# Editing an antibody Fv against the Spt7 bromodomain

The target is the bromodomain of SAGA complex subunit SPT7 from Saccharomyces cerevisiae.

Target sequence: IGQEELYEACEKVVLELRNYTEHSTPFLNKVSKREAPNYHQIIKKSMDLNTVLKKLKSFQYDSKQEFVDDIMLIWKNCLTYNSDPSHFLRGHAIAMQKKSLQLIRMI

Starting Fv, numbered sequentially along each chain (H: heavy, L: light; target residues unprefixed): VH: QVQLQQSGPRLVRPSQTLSLTCAISGDSVSSTSAVWSWIRQSPSRGLEWLGRTYYKSSWRNDYAVSVKSRITVNPDTSRNQFTLQLNSVTPEDTALYYCARFPVDPDTGIELAFDYWGQGTLVTVSS VL: QSALTQPASVSGSPGQSITISCTGTSSDVRVLEFVNWYQQHPDKAPKVLLYEVSKRPSGVSSRFSGSKSGNTASLTISGLQAEDQADYHCSSRVSRDSWVFGGGTKLTVL

Here is the predicted structure of the unmutated complex.
Amino acid sequence: IGQEELYEACEKVVLELRNYTEHSTPFLNKVSKREAPNYHQIIKKSMDLNTVLKKLKSFQYDSKQEFVDDIMLIWKNCLTYNSDPSHFLRGHAIAMQKKSLQLIRMI
Amino acid sequence: QVQLQQSGPRLVRPSQTLSLTCAISGDSVSSTSAVWSWIRQSPSRGLEWLGRTYYKSSWRNDYAVSVKSRITVNPDTSRNQFTLQLNSVTPEDTALYYCARFPVDPDTGIELAFDYWGQGTLVTVSS
Amino acid sequence: QSALTQPASVSGSPGQSITISCTGTSSDVRVLEFVNWYQQHPDKAPKVLLYEVSKRPSGVSSRFSGSKSGNTASLTISGLQAEDQADYHCSSRVSRDSWVFGGGTKLTVL
């Protein structure tokens, strides 16, 4: 019973993050090798919003913390990979990070 | 090349325990990229998933609600196999039993589909 | 009784296309997010044809395709051949602790 409530709360969070389209669009899908050939040399574990949703729907999260760790990993990866302070994706990642912190309190 | 070889008795009396073994070659029961399941098939119920065992930080099990009170699935790492025990059987447990592998995407942990199956063991529960 | 409903039988002639449906019986559309399809010939174990609705494993003919609309997933077999005569099962996870198969569909090639 608590597991069903956790699932529904996490689903709401990831869907709201996807629907925050002013900032979410770059993070919907996994980073391709074509877009960033050296990505996996720098980023050890990639993550994106559609993968989080897919993992959730496949019952891959055993706790709130596992879900939150994957969500926050998306933003951390972007800020790590795009280290130039002027890179346009950094602003999007920071906005998504702030929104995520607000939403995960609702779990 | 993954192969699953089943063994165990084909006749079980009502109220006793059904026990089957699935031996694995070409993969490891402790692989973090696979989930090991038991599935049965009968004319009245079709294919029915019973339960699974897998390793994710520790050994884990999931069981179908319909049999959860009676079922145990155990890995045996020394023999590279996993077992089914189903307690308190009735004639309605008469079925063709399969073991199967469910591969897991190593990057996402998402389960794909049952790609390797054992040969099947027809178990009759006769009163 | 199954959470996934399939027609008991379908038939077609060689060269035709046929479609086998798999309908979730609950209002929870999550049932169909990761529908898999299996082919089973007599006296053989099932063999995966499709996973995640429409994805085809290596070695499976492109004549097999899958789709989903609303509460129904579909397996389509084009260019029907005699060896396609078999039972076809859909499968999905319906909750954290529950996995289901449809009742199965017997395909007869006339």

All structures and effects on binding described here come from computation, and none has been measured.

## H:K56R and L:S95V

This design ranks far worse than the starting Fv, which remains the running best. Before the edits, H:K56 in CDR-H2 forms a salt bridge with D62 and a hydrogen bond to the Q60 backbone, while L:S95 in CDR-L3 grazes F59. The edited Fv cannot be placed reliably, so its contacts offer no explanation.

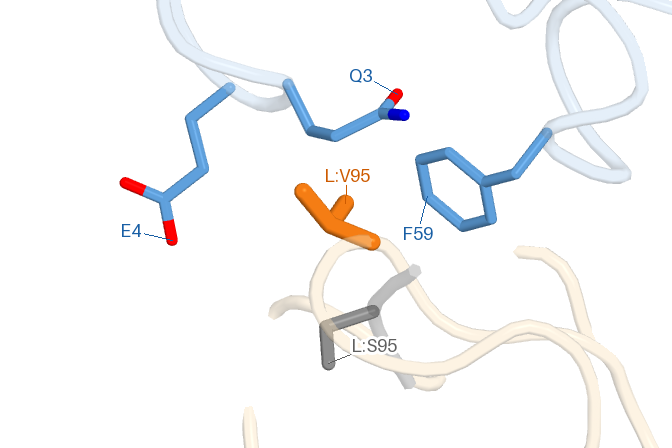
L:S95V with Q3, E4 and F59, showing the old side chain in gray, the new one in orange and target residues in blue. Here and below, any dashes link polar atoms that lie close in one sampled model; only those that persist from model to model count as bonds in the text.

## H:K56T, H:G109N and L:E33D

Together these edits are expected to hurt badly, and they are dropped. The original residues link H:K56 to Q60 and D62, the H:G109 backbone to Q60, and L:E33 to K57. No dependable pose emerges afterwards. Threonine cannot form a salt bridge, and replacing glycine may constrain CDR-H3, but neither cause is isolated.

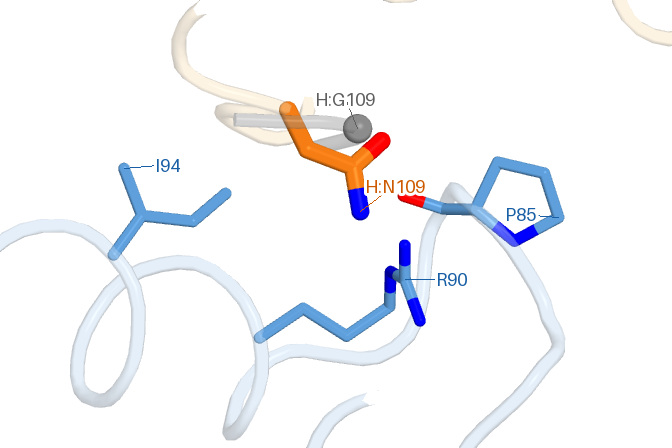
H:G109N with P85, R90 and I94, the old binder laid onto the new pose.

## H:T108D, L:F34Y and L:R96A

By the model, this design is less likely to bind, so the starting Fv stands. There, H:T108 rests against T51 and K55, and L:F34 against K54 and K57, all helical residues. L:R96 reaches Q3, the Y61 backbone and D62. The new pose is uncertain, though losing the arginine's charge pairing with D62 is a plausible cost.

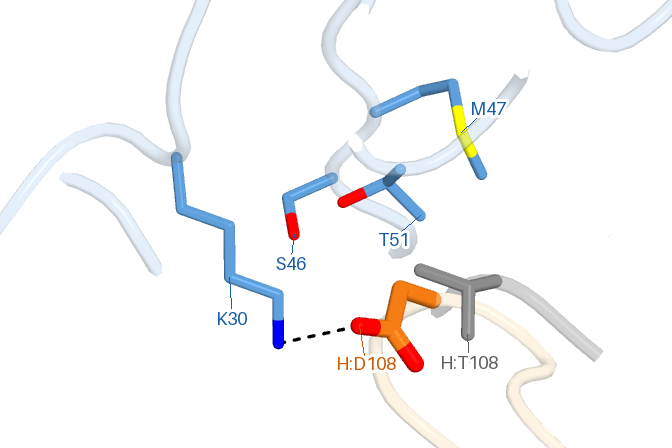
H:T108D with K30, S46, M47 and T51, the old binder laid onto the new pose.

## H:V104T and L:E33D

The pair is predicted to be harmless but brings no gain and is not kept. H:104 has no persistent target contact with either side chain. The shorter L:D33 retains the salt bridge to K57 but gives up the packing. Elsewhere, new H:D107 bonds to K30, H40 and S46 may offset the loss of those from L:R30 to E4 and L:R96 to Y61.

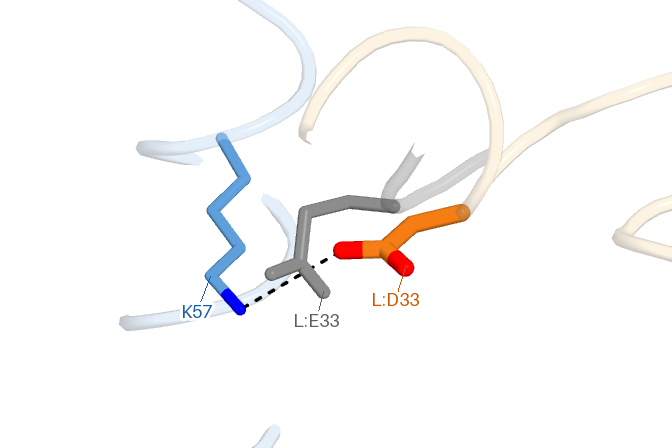
L:E33D with K57.

## H:V35I

This edit ranks better and gives a new running best. Neither valine nor isoleucine at this CDR-H1 position makes lasting contact with the target, so contacts do not explain the gain. The extra carbon may improve packing within the Fv.

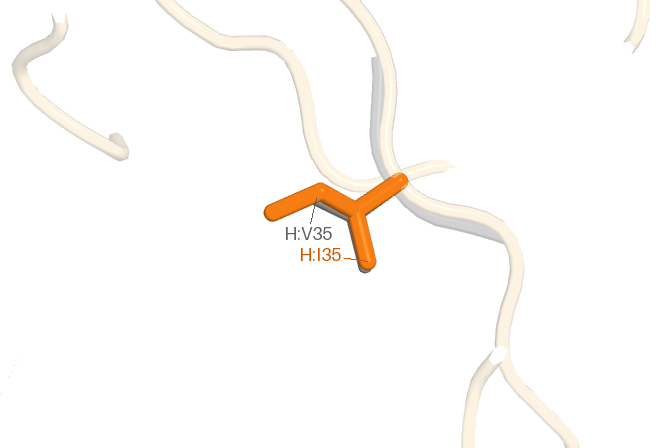
H:V35I, the old binder laid onto the new pose, with no target residue close enough to draw.

## H:I110N, L:R30L and L:V94I

The combination is predicted to be very harmful and is discarded. In the running best, H:I110 lies against T51, K54 and K55, L:R30 pairs with E4 and leans on Y7, and L:V94 skims F59. The edited complex has no trustworthy pose. Asparagine probably covers the lysines' hydrocarbon stems poorly, and leucine lacks the charge to pair with E4.

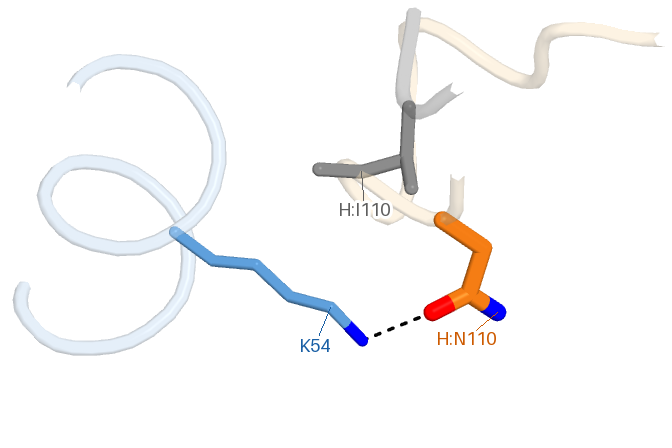
H:I110N with K54, the old binder laid onto the new pose.

## H:A113Y and L:D97S

These edits are expected to help, and both join H:V35I in the running best. Neither H:113 in CDR-H3 nor L:97 in CDR-L3 engages the target consistently, before or after. Tyrosine might brace its loop, or removing an acid beside L:R96 might ease the approach to D62, but both ideas are conjecture.

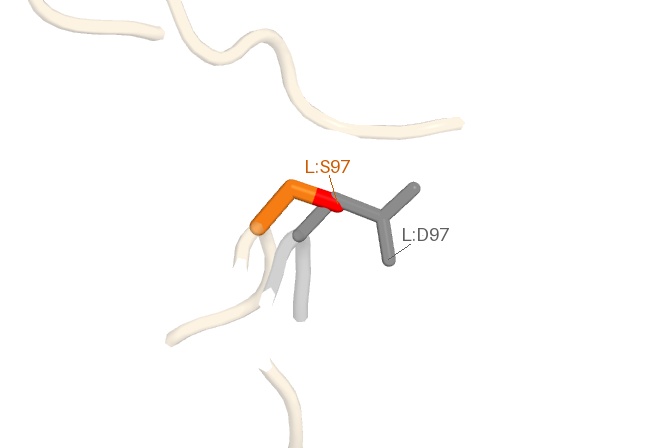
L:D97S, with no target residue close enough to draw.

## H:P106D and L:V94I

The ranking hardly moves, and the running best is unchanged. Where H:P106 only brushes K45, aspartate hydrogen-bonds to it through the backbone. L:I94 stays as marginal to F59 as valine. Nearby CDR-H3 residues gain contacts with S46 and Q60, while L:E33 loses its hold on K57, possibly an even trade.

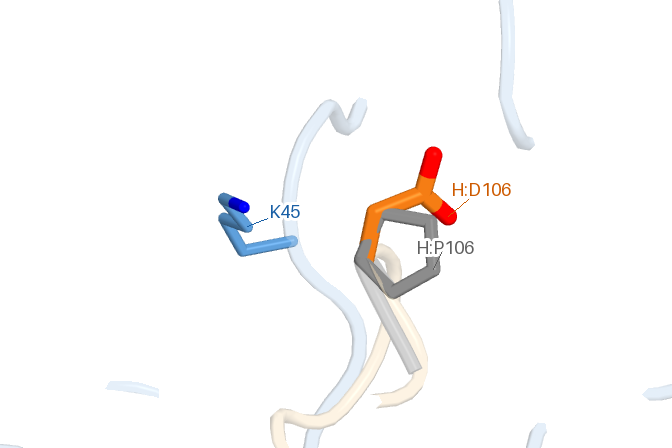
H:P106D with K45.

## H:D105E

Lengthening this CDR-H3 acid is predicted to be neutral, and the edit is not retained. Both side chains make only glancing contact with K30, so the added reach yields no salt bridge. H:D107 loses contacts with H40 and S46, and L:E33 its packing against K57, at no evident cost.

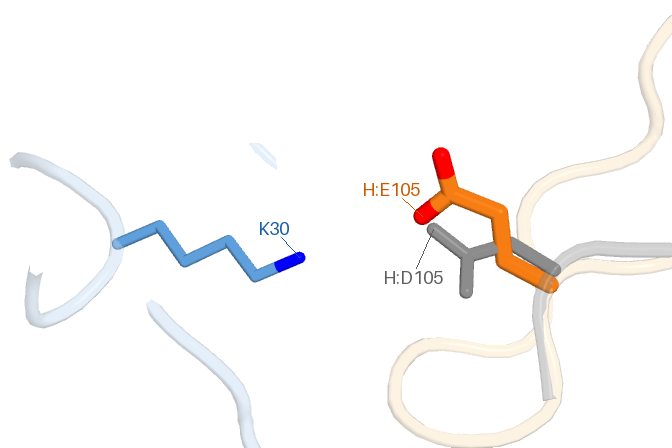
H:D105E with K30.

## H:K56R and H:I110E

This design ranks about level with the running best and does not replace it. H:R56 keeps the salt bridge that lysine now makes with E66 and adds a hydrogen bond to the Q60 backbone. H:E110 still lies against T51 and K55, and exchanges packing for a salt bridge at K54. Glutamate may suit this helix because its methylenes can pack while its tip meets a lysine. The light chain gains contacts at Q3 and Y7 but sheds some at K54, K57 and S58.

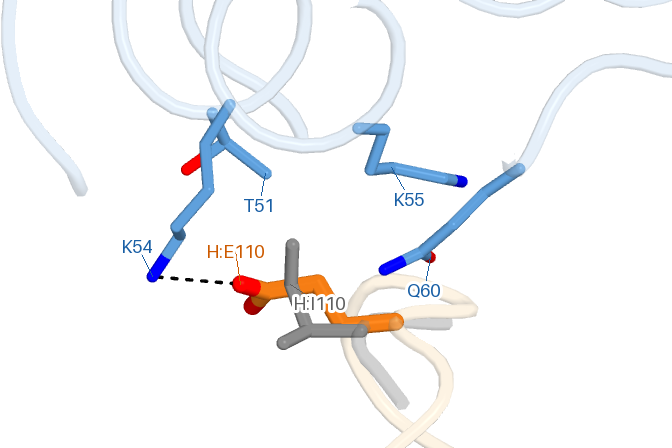
H:I110E with T51, K54, K55 and Q60.

## H:R60K, H:E111D and L:V29K

By the model, the Fv is now more likely to bind, and all three edits are carried forward. The salt bridges from H:R60 to D62 and E66 disappear, as do the contacts of H:E111 with Q60, and L:29 remains out of steady contact. The pose shifts, bringing H:I110 against S58 and Q60, parting H:K56 from E66 and placing L:D28 near the like-charged E4. The broader H:I110 packing may outweigh these costs, though no single edit can be credited.

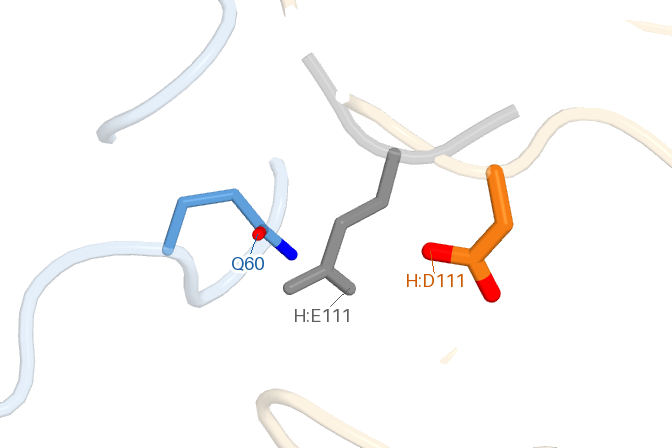
H:E111D with Q60.

## H:K60R, H:D111E and L:L32I

These two reversions and one new edit rank worse and are set aside. H:E111 regains Q60, H:R60 only just reaches E66, and L:32 stays off the target. H:K56 recovers E66, but H:I110 leaves S58 and Q60. This supports the idea that the shifted pose matters more than the restored contacts, although L:L32I could contribute.

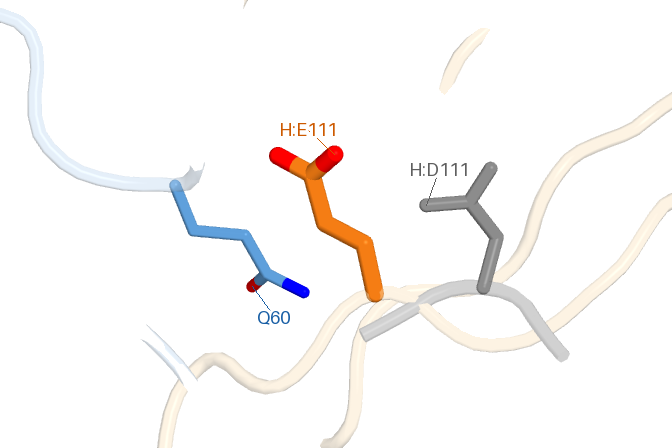
H:D111E with Q60.

## L:E33Y and L:V94I

Little change is expected from this pair, and neither edit is kept. L:Y33 lies against K57 without glutamate's salt bridge, suggesting that an aromatic ring along the lysine can substitute for charge pairing. L:I94 again skirts F59. L:R96 gains packing with F59, while H:I110 loses S58 and Q60, so that contact alone cannot set the ranking.

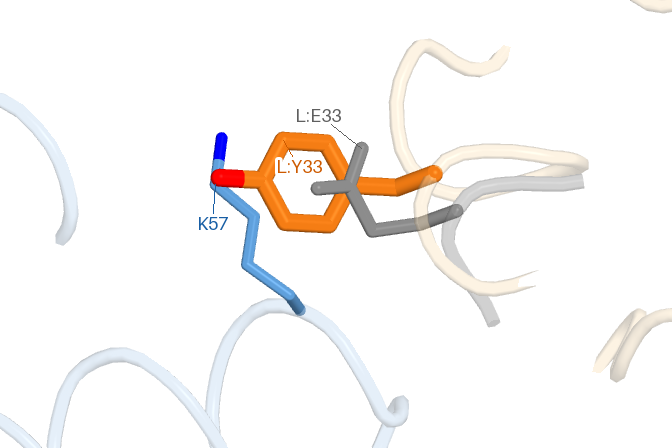
L:E33Y with K57.

## H:I110V, L:F34V and L:V94I

The model makes this design far less likely to bind, and it is dropped. H:I110 spans K54, K55, S58 and Q60, whereas valine retains only K55. L:F34 covers K54 and K57, whereas valine meets S58 instead. L:94 remains peripheral. Since L:V94I appears in neutral designs, the smaller side chains against the helix are the likelier cause, and new CDR-H3 bonds to K30, H40 and S46 do not compensate.

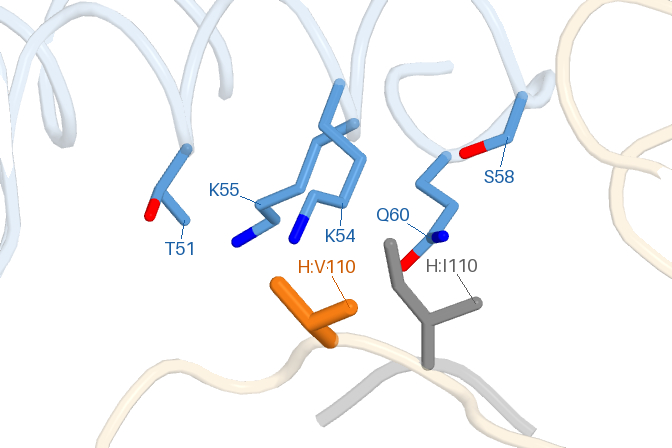
H:I110V with T51, K54, K55, S58 and Q60.

## H:F102D and L:V94I

These edits are predicted to be harmful, leaving the running best in place. H:102 has no stable target contact in either form, and L:94 still just grazes F59. H:K56 gains salt bridges to D62 and E66 while H:I110 loses S58, so contacts give no clear explanation. Replacing an aromatic ring with a charge may unsettle the base of CDR-H3.

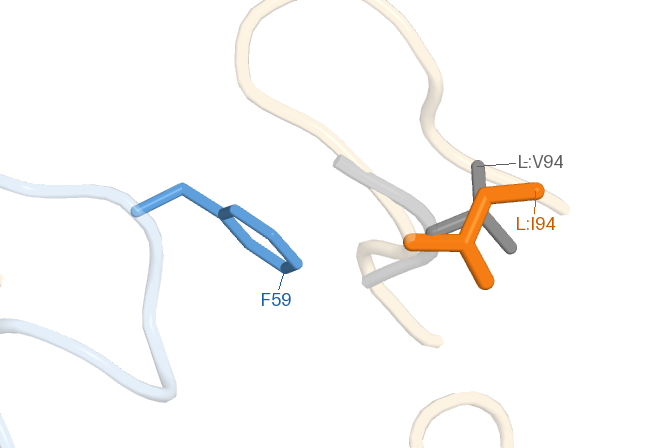
L:V94I with F59, the old binder laid onto the new pose.

## H:V35I, H:R60K, H:E111D, H:A113Y, L:V29K and L:D97S together

The overall best design carries these six edits and ranks far better than the start. Its interface is predicted with moderate confidence.

Final sequence: VH: QVQLQQSGPRLVRPSQTLSLTCAISGDSVSSTSAIWSWIRQSPSRGLEWLGRTYYKSSWKNDYAVSVKSRITVNPDTSRNQFTLQLNSVTPEDTALYYCARFPVDPDTGIDLYFDYWGQGTLVTVSS VL: QSALTQPASVSGSPGQSITISCTGTSSDKRVLEFVNWYQQHPDKAPKVLLYEVSKRPSGVSSRFSGSKSGNTASLTISGLQAEDQADYHCSSRVSRSSWVFGGGTKLTVL

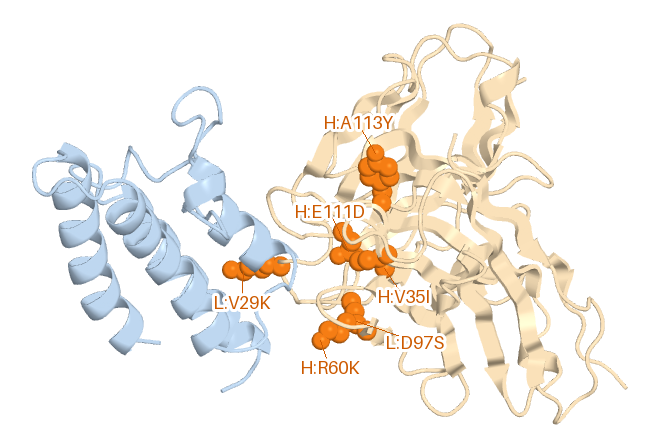
The whole final complex, with the target pale blue, the binder pale orange and side chains that differ from the start as orange spheres.

## What the target wants from a binder

The predictions favor substantial side chains against the lysine-rich helix bearing K54, K55 and K57. H:I110 and L:F34 provide this cover, and glutamate at H:110 is tolerated alongside H:K56R. Acids meet the target's lysines: L:E52 pairs with K54, H:D107 with K30, and L:E33 with K57, although L:33 also appears to accept aspartate or tyrosine. Arginines serve the adjoining surface, with L:R30 against Y7, K57 and F59, L:R93 at S58 and F59, and L:R96 at Q60, D62 and E66.

The predictions disfavor designs that shorten H:I110 and L:F34, strip the charge from H:K56, L:R30 or L:R96, or put an acid at H:102, as well as those containing H:G109N or L:S95V. All of these warnings come from combined edits. Extra salt bridges do not reliably improve the ranking. The favored edits all end up outside steady contact with the target, which suggests preserving the contact residues and adjusting the loops that position them.